# A minibinder for the basic surface of a MarR regulator

This site poses a problem of mixed chemistry. Arginines and lysines, long, flexible and positively charged, lie among small residues and a few hydrophobic patches, spread over helices, strands and loops. A binder has to accommodate the charges while fitting the shallow surfaces between them.

The target is a MarR-family DNA-binding transcriptional regulator from Halomonadaceae, and the binder is a helical protein of 64 residues. All structures and outcomes here are computed, with nothing measured at the bench.

Target: MPPDDDAKLDLEGFLPYRLSNLAERISQALSSIYAEQFDLTIAQWRIVAWLQQEGTLTAKRICQLTAMDKARVSRAVSQLLERELIERRRDPDDQRTLWLSLAPDGLALLDELIPRALDWESQLTETLSATEYRELFRLLAKVDSGLARCISAATTRQT

Starting binder: MSEREEKFEAIILKYMPELDDLSEDEIADRLQKALSSAGLNDYSREEIYRAYKEFYRNLFGDDQ

Folding the sequences together gives this model.
Amino acid sequence: MPPDDDAKLDLEGFLPYRLSNLAERISQALSSIYAEQFDLTIAQWRIVAWLQQEGTLTAKRICQLTAMDKARVSRAVSQLLERELIERRRDPDDQRTLWLSLAPDGLALLDELIPRALDWESQLTETLSATEYRELFRLLAKVDSGLARCISAATTRQT
Amino acid sequence: MSEREEKFEAIILKYMPELDDLSEDEIADRLQKALSSAGLNDYSREEIYRAYKEFYRNLFGDDQ
Repeated sequence: MPPDDDAKLDLEGFLPYRLSNLAERISQALSSIYAEQFDLTIAQWRIVAWLQQEGTLTAKRICQLTAMDKARVSRAVSQLLERELIERRRDPDDQRTLWLSLAPDGLALLDELIPRALDWESQLTETLSATEYRELFRLLAKVDSGLARCISAATTRQT
Repeated sequence: MSEREEKFEAIILKYMPELDDLSEDEIADRLQKALSSAGLNDYSREEIYRAYKEFYRNLFGDDQ
């Protein structure tokens, strides 16, 4: 029987905390690239980056890809539209569907921002070998799969 | 789409993040005030709420 209040958590060895803390510190440091020079929030940055990769997306799909809720996506999309960095267009074959895509100013912004973000990543990881870099991503993918199973099992138990 | 409809949708989009936790009546009140300030005074509360719901659905594609 463990004693009362004797359970202690080694935060440096607790993976959820370690990843959360590192991700937050990385996000804060990377924000100097997109916030100070381009005036983007992290939510806005994520959205324009996904639009650059995918071309056109609905706000619903943006929520799925970014793991951000509707309110956070709605705020960021509204701000990006107001700044004319993205544009909206109704689907000509389905007027219920509203597509979001990069506007010309958004494309120009990303042409300047992306190289700086990639250079920052290279500096962050310069102490990793090419093999270590690929292994890091492989291990992250395995943890990601484990998380997906944990979430799915919890959802199934509640239904 | 007419300039009037574009202005209406722009107003809905601008205020949409503030409306997520509000009741139907509160949403109609907030948008009616914003529309009136923009010179769009001839919409009923029911029309405003219906337009908000339809625009939200079109933006997020969510029927829930």

At the outset, binder helix 1 lies along the target helix bearing S74, R75 and S78, and reaches the strand residues R88 and R90. Binder helix 3 meets the target's A59, K70, R96 and L98. Each variant is built on the current lead and compared with it. Mutations always refer to the binder.

## Helix 3 and its partners on helix 1

M16Y/F55V changes a methionine that grazes target S74 and a phenylalanine resting on target L98. Predicted binding is weaker. No reliable complex emerges, so the cause could be added bulk at 16, lost hydrophobic surface at 55, or both.

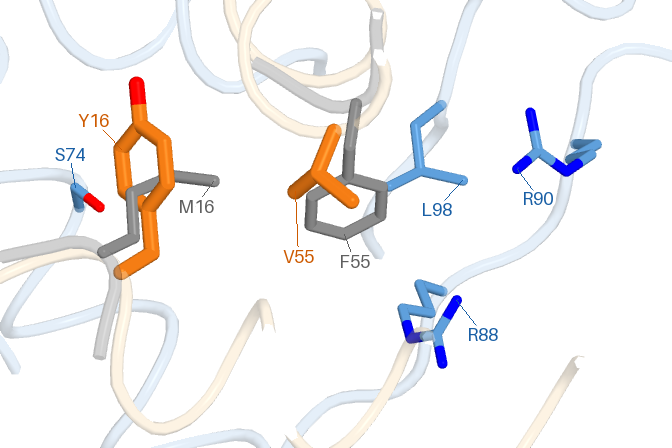
M16Y/F55V near target S74, R88, R90 and L98, with old side chains in gray, new ones in orange and target residues in blue. Each close-up shows one of several predicted models, with close polar atoms joined by dashes; the description keeps to bonds found in a majority of the models.

In E6D/N58S, the glutamate being replaced only brushes target R88, while the asparagine leans on target R96. Predicted affinity increases greatly, and this becomes the current lead. D6 gains a salt bridge and a backbone hydrogen bond with R88, and S58 pairs its backbone with that of target L98. Elsewhere, binder Y56 gains a hydrogen bond to target K70, and binder L13 shifts from target L81 toward S74. The shorter side chains may allow closer seating against the strands, though neither can be credited alone.

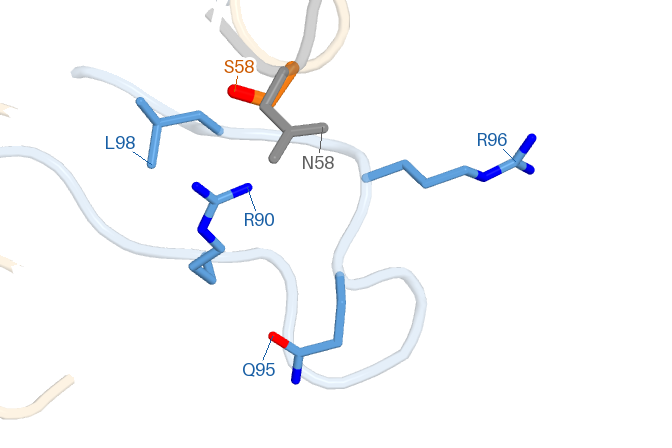
N58S with target R90, Q95, R96 and L98.

M16E/F60L alters the methionine now lying against target S74 and the phenylalanine spanning target A59, C63 and K70. Predicted binding is much weaker, with no trustworthy pose. Leucine may cover that patch less well than a flat ring, and a charge may be unwelcome at 16.

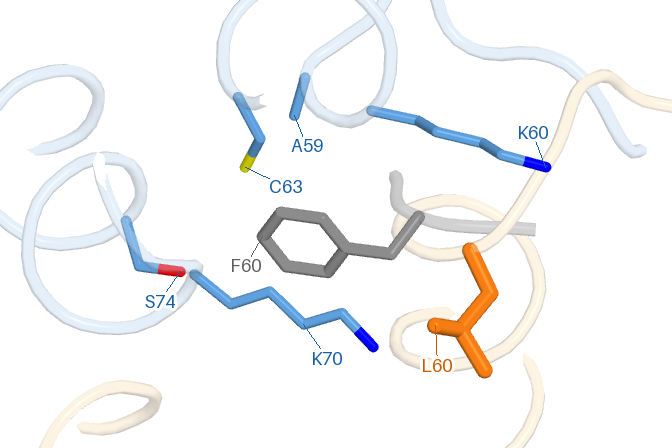
F60L laid onto the earlier design's pose, beside target A59, C63 and K70.

S58Y/F60E replaces the same phenylalanine along with the serine paired to the backbone of target L98. The result is a large decrease in predicted affinity, and the binder's placement is uncertain. Tyrosine could crowd the backbone pairing, while glutamate offers little to a largely nonpolar patch despite the nearby lysine.

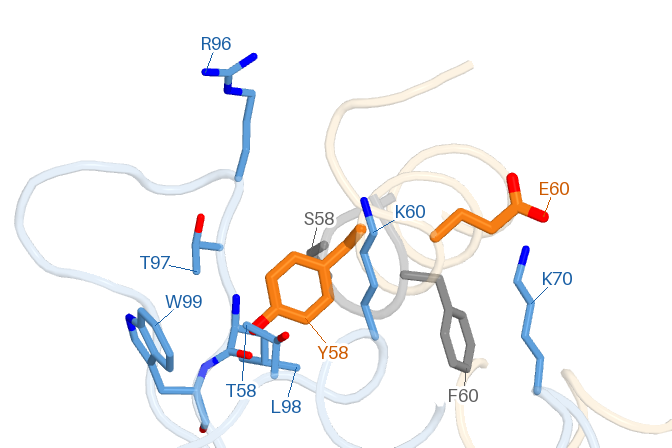
S58Y/F60E laid onto the earlier design's pose, near target K60, K70, R96 and L98.

R57Y exchanges an arginine that has only marginal contact with target R96. Predicted binding is stronger, and the mutation is carried forward. The tyrosine settles against R96. An aromatic ring can lie along an arginine without the repulsion of a second positive charge, which probably explains the gain.

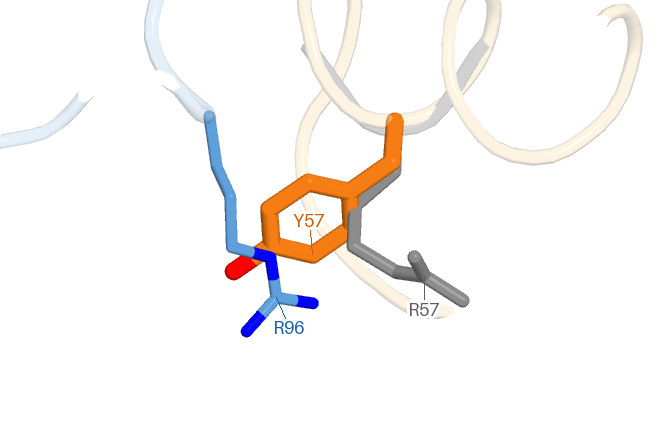
R57Y beside target R96.

## Contacts with the target's strands and the A59 patch

E9L/L59F removes a glutamate that forms salt bridges with target R88 and R90. It also enlarges a leucine that touches target A59 and L98 and makes backbone hydrogen bonds with target A59 and K60. Predicted affinity decreases sharply. The salt bridges disappear, and F59 reaches target V77 but loses its backbone bonds, as does binder S58 with L98. Either set of polar losses could account for the drop.

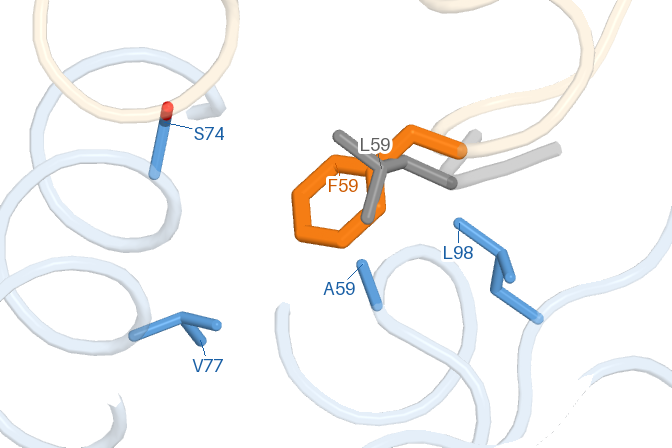
L59F with target A59, S74, V77 and L98.

Y56H swaps a tyrosine that both rests on target K70 and hydrogen-bonds to it. Predicted binding is essentially unchanged, and the current lead stays. Histidine hardly reaches K70, suggesting that this contact contributes little, as can happen with an exposed hydrogen bond competing with water.

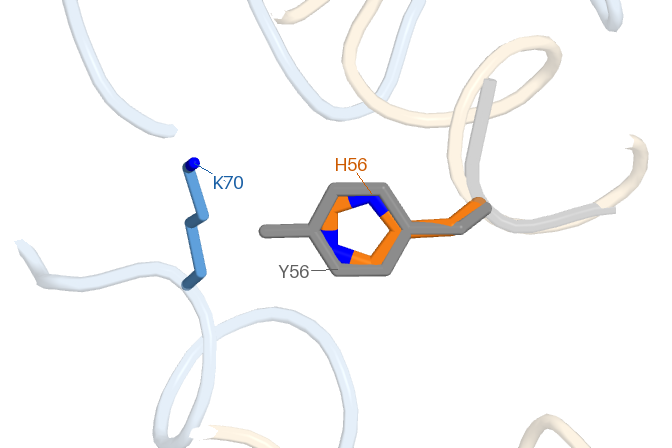
Y56H beside target K70.

S58W replaces a serine that, in the current lead, hydrogen-bonds to target R90 as well as pairing with the L98 backbone. Predicted binding becomes far weaker, and no dependable pose is found. As a single mutation, this points directly at position 58: a large ring probably cannot fit where the two backbones approach.

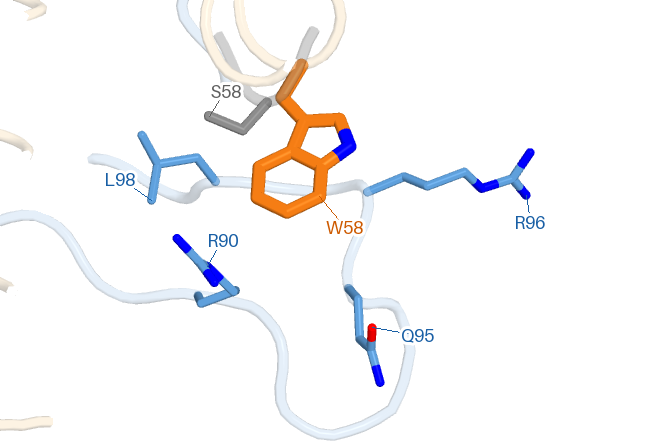
S58W near target R90, Q95, R96 and L98.

M16G/L59F strips away the side chain against target S74 and changes the leucine bonded through its backbone to target A59 and K60. A steep decrease in predicted affinity follows. G16 makes no lasting contact, and F59 touches target A59, V77, L98 and L100 but again lacks the backbone bonds. Wider hydrophobic contact does not appear to compensate, although glycine may also destabilize helix 1.

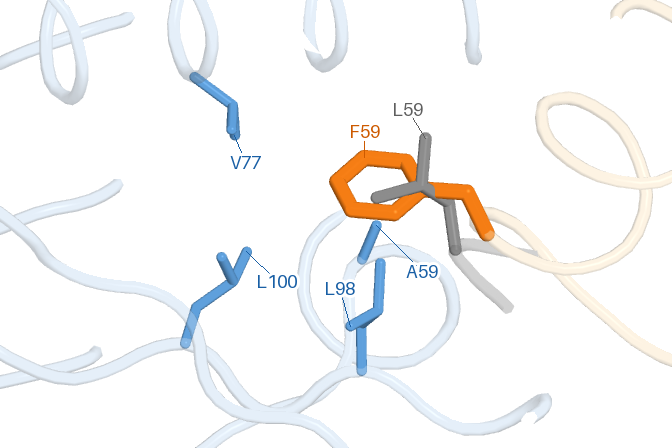
L59F among target A59, V77, L98 and L100.

Y56R/Y57S replaces the tyrosines lying on target K70 and R96, respectively. This variant has weaker predicted binding. R56 puts a positive charge next to K70, and S57 scarcely meets R96. Since histidine was tolerated at 56, the repulsion or the missing ring at 57 seems a likelier cause than the lost hydrogen bond.

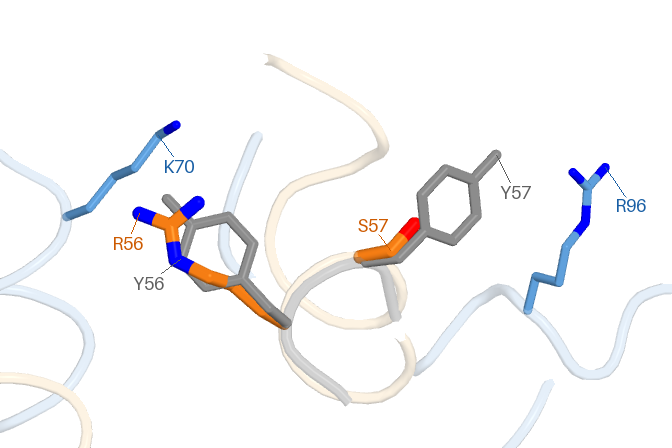
Y56R/Y57S with target K70 and R96.

## The face against the target's S74 helix

L13S shortens a leucine nestled among target S74, V77 and S78. Predicted affinity falls a long way, and the complex is no longer modelled with confidence. Leucine likely serves as a hydrophobic anchor here, filling space that a small polar serine would leave open.

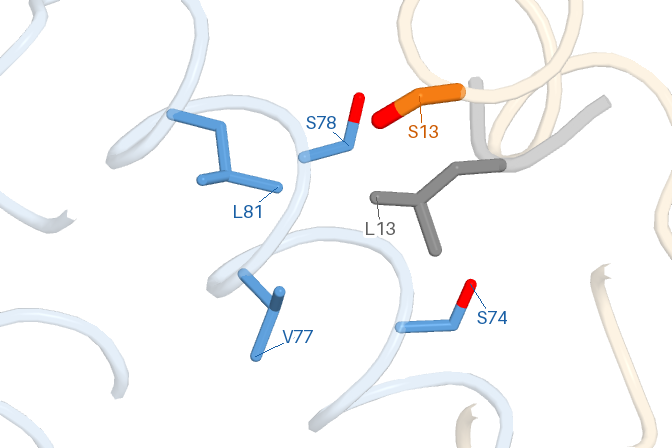
L13S near target S74, V77, S78 and L81.

D6E/L59V lengthens the aspartate bridging to target R88 and shortens the leucine at target A59, K60 and L98. Predicted binding is much weaker. E6 keeps the backbone hydrogen bond to R88 but loses the salt bridge, so the same charge does not guarantee the same interaction. V59 loses its backbone bonds and most of its contact, perhaps because valine branches so close to the main chain. Both changes may contribute.

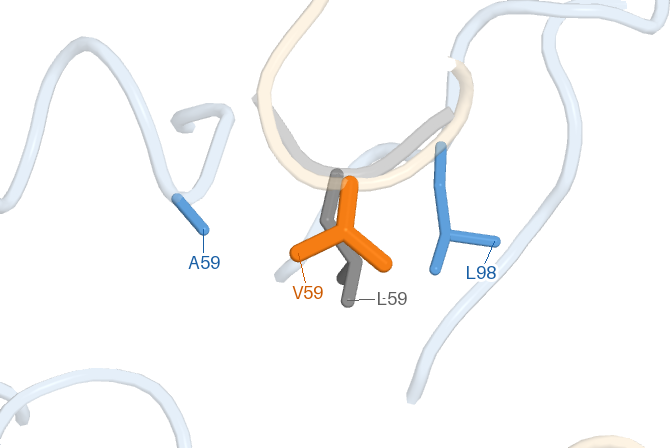
L59V beside target A59 and L98.

F8M/P17A changes a phenylalanine with no persistent target contact and a proline touching target A71, S74 and R75. Predicted affinity increases, making this the current lead. M8 also stays clear of the target, and A17 keeps only A71 and R75, so the contacts do not explain the gain. Alanine may regularize helix 1 by restoring the backbone NH that proline lacks, but an internal effect of M8 is also possible.

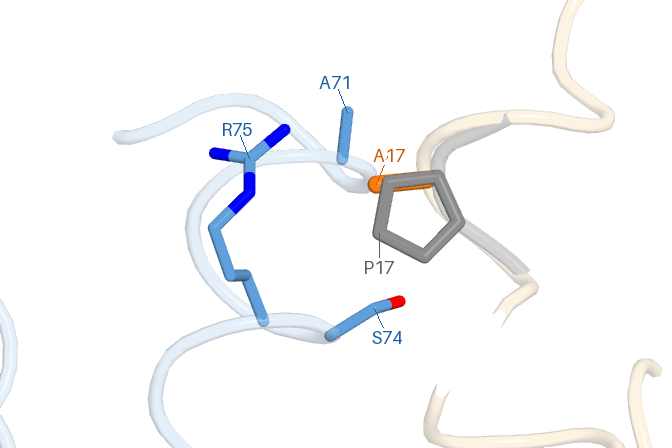
P17A with target A71, S74 and R75.

M16W puts an indole in place of the methionine on target S74. Predicted binding weakens greatly. W16 hydrogen-bonds to S74 and reaches target S78, but binder L13 leaves target S74 and V77 for L81, and binder D6 loses its salt bridge to target R88. The ring seems to win local contacts by displacing the rest of helix 1.

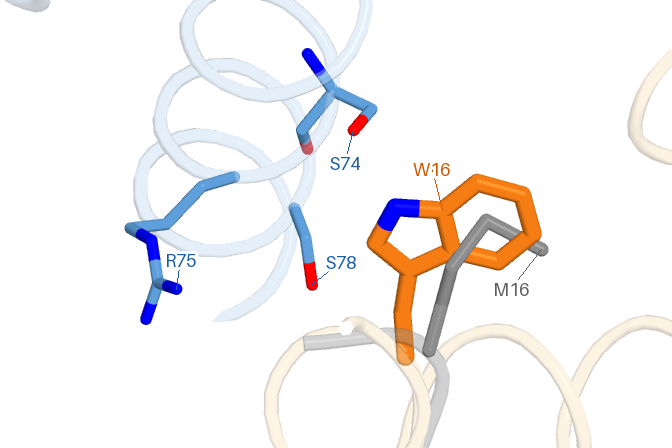
M16W near target S74, R75 and S78, with the old binder laid onto the new pose.

## The binder's outer surface and both contact helices

E18D/E46D shortens two glutamates, neither in regular contact with the target. Predicted affinity stays about the same, and the mutations are not kept. The aspartates also remain off the interface and preserve the charge, so little effect is expected.

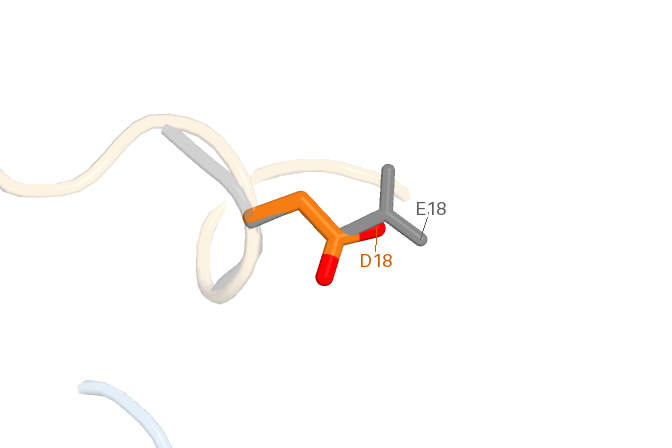
E18D, with no target residue close enough to be drawn.

A17E/F60V alters the alanine against target A71 and R75 and the phenylalanine over target A59, C63 and K70. Predicted binding is far weaker, without a credible pose. Glutamate might be too large at 17 despite the neighboring arginine, and valine may underfill the patch. Every replacement of F60 has come with another mutation, so its individual importance remains an inference.

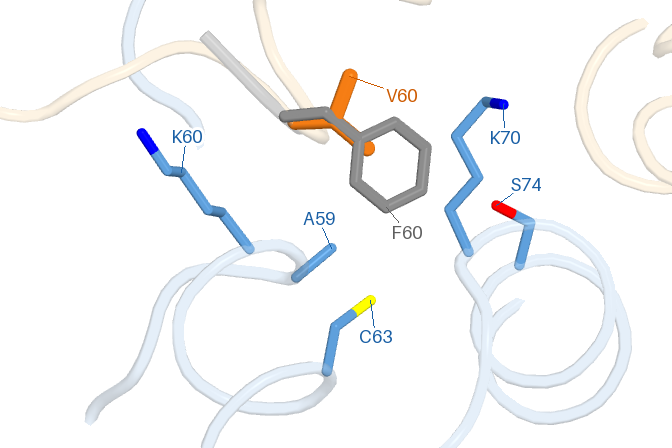
F60V near target A59, K60, C63 and K70.

E9H/S58A changes the glutamate bridging target R88 and R90 and the serine bonded to target R90 and L98. There is a large decrease in predicted affinity. H9 makes only glancing contact with the arginines, while A58 preserves the backbone pairing but has no hydroxyl for R90. Small size at 58 is evidently not enough to hold the interface when both polar partners of R90 are gone.

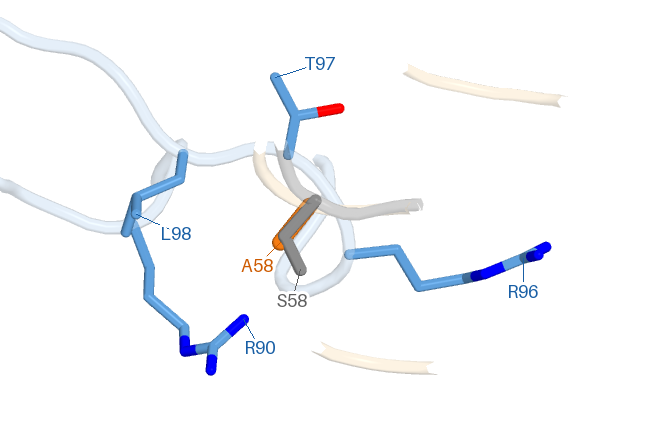
S58A with target R90, R96, T97 and L98.

E9P/L13D replaces that same glutamate and the leucine set among target S74, V77 and S78. Predicted binding drops steeply, and no convincing arrangement is found. Proline removes the charge and may kink the helix, while aspartate would be costly to bury against V77.

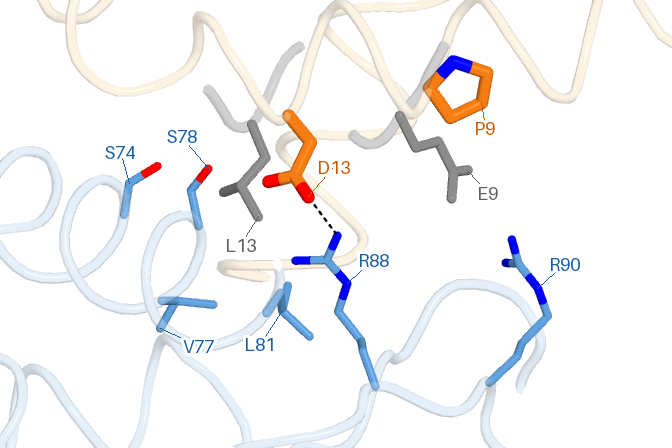
E9P/L13D near target S74, V77, S78, R88 and R90.

F55M/Y57H changes the rings resting on target L98 and R96, respectively. Predicted affinity decreases. H57 still lies against R96 and adds a hydrogen bond, but M55 hardly engages L98, and binder L13 loses target S74 and V77. Poorer hydrophobic contact is a plausible cause, though histidine may share the blame.

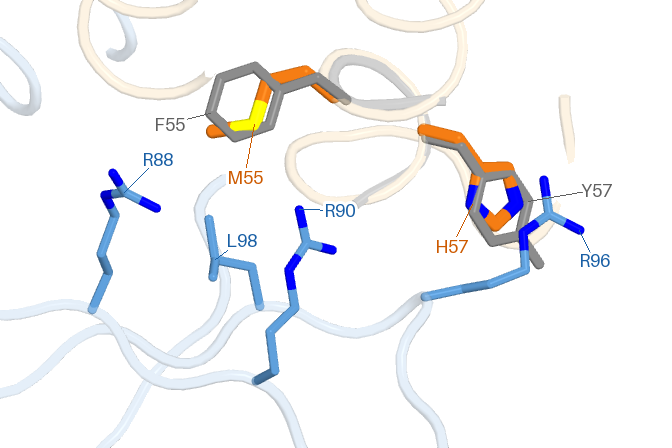
F55M/Y57H with target R88, R90, R96 and L98.

## What the target wants from a binder

The best design overall carries E6D/F8M/P17A/R57Y/N58S. Its predicted binding is much stronger than that of the starting binder, and its interface is modelled with confidence.

Final binder: MSEREDKMEAIILKYMAELDDLSEDEIADRLQKALSSAGLNDYSREEIYRAYKEFYYSLFGDDQ

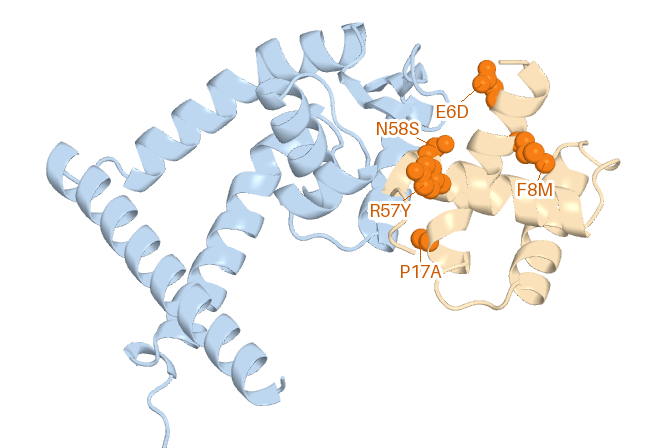
The final complex, with the target in pale blue, the binder in pale orange and side chains that differ from the start as orange spheres.

On binder helix 1, the predictions favor carboxylates facing the target's R88 and R90: aspartate at 6 and glutamate at 9. They favor leucine at 13 against target S74, V77 and S78, a flexible methionine at 16, and probably alanine at 17.

On binder helix 3, they favor phenylalanine at 55 over target L98, tyrosine at 57 against target R96, and a small serine at 58 that can bond to target R90 while pairing with the L98 backbone. Leucine at 59 preserves the backbone bonds to target A59 and K60, and phenylalanine at 60 covers target A59, C63 and K70. Position 56 tolerates histidine, and 18 and 46 accept aspartate.

The clearest things to avoid are a small polar residue at 13 and tryptophan at 16 or 58. With less certainty, because the evidence largely comes from paired mutations, the predictions also disfavor losing the acid at 9, replacing the residues at 55, 59 or 60, and placing positive charge beside the target's K70 or R96. Extra contacts are not expected to help when they displace the salt bridges and backbone pairing.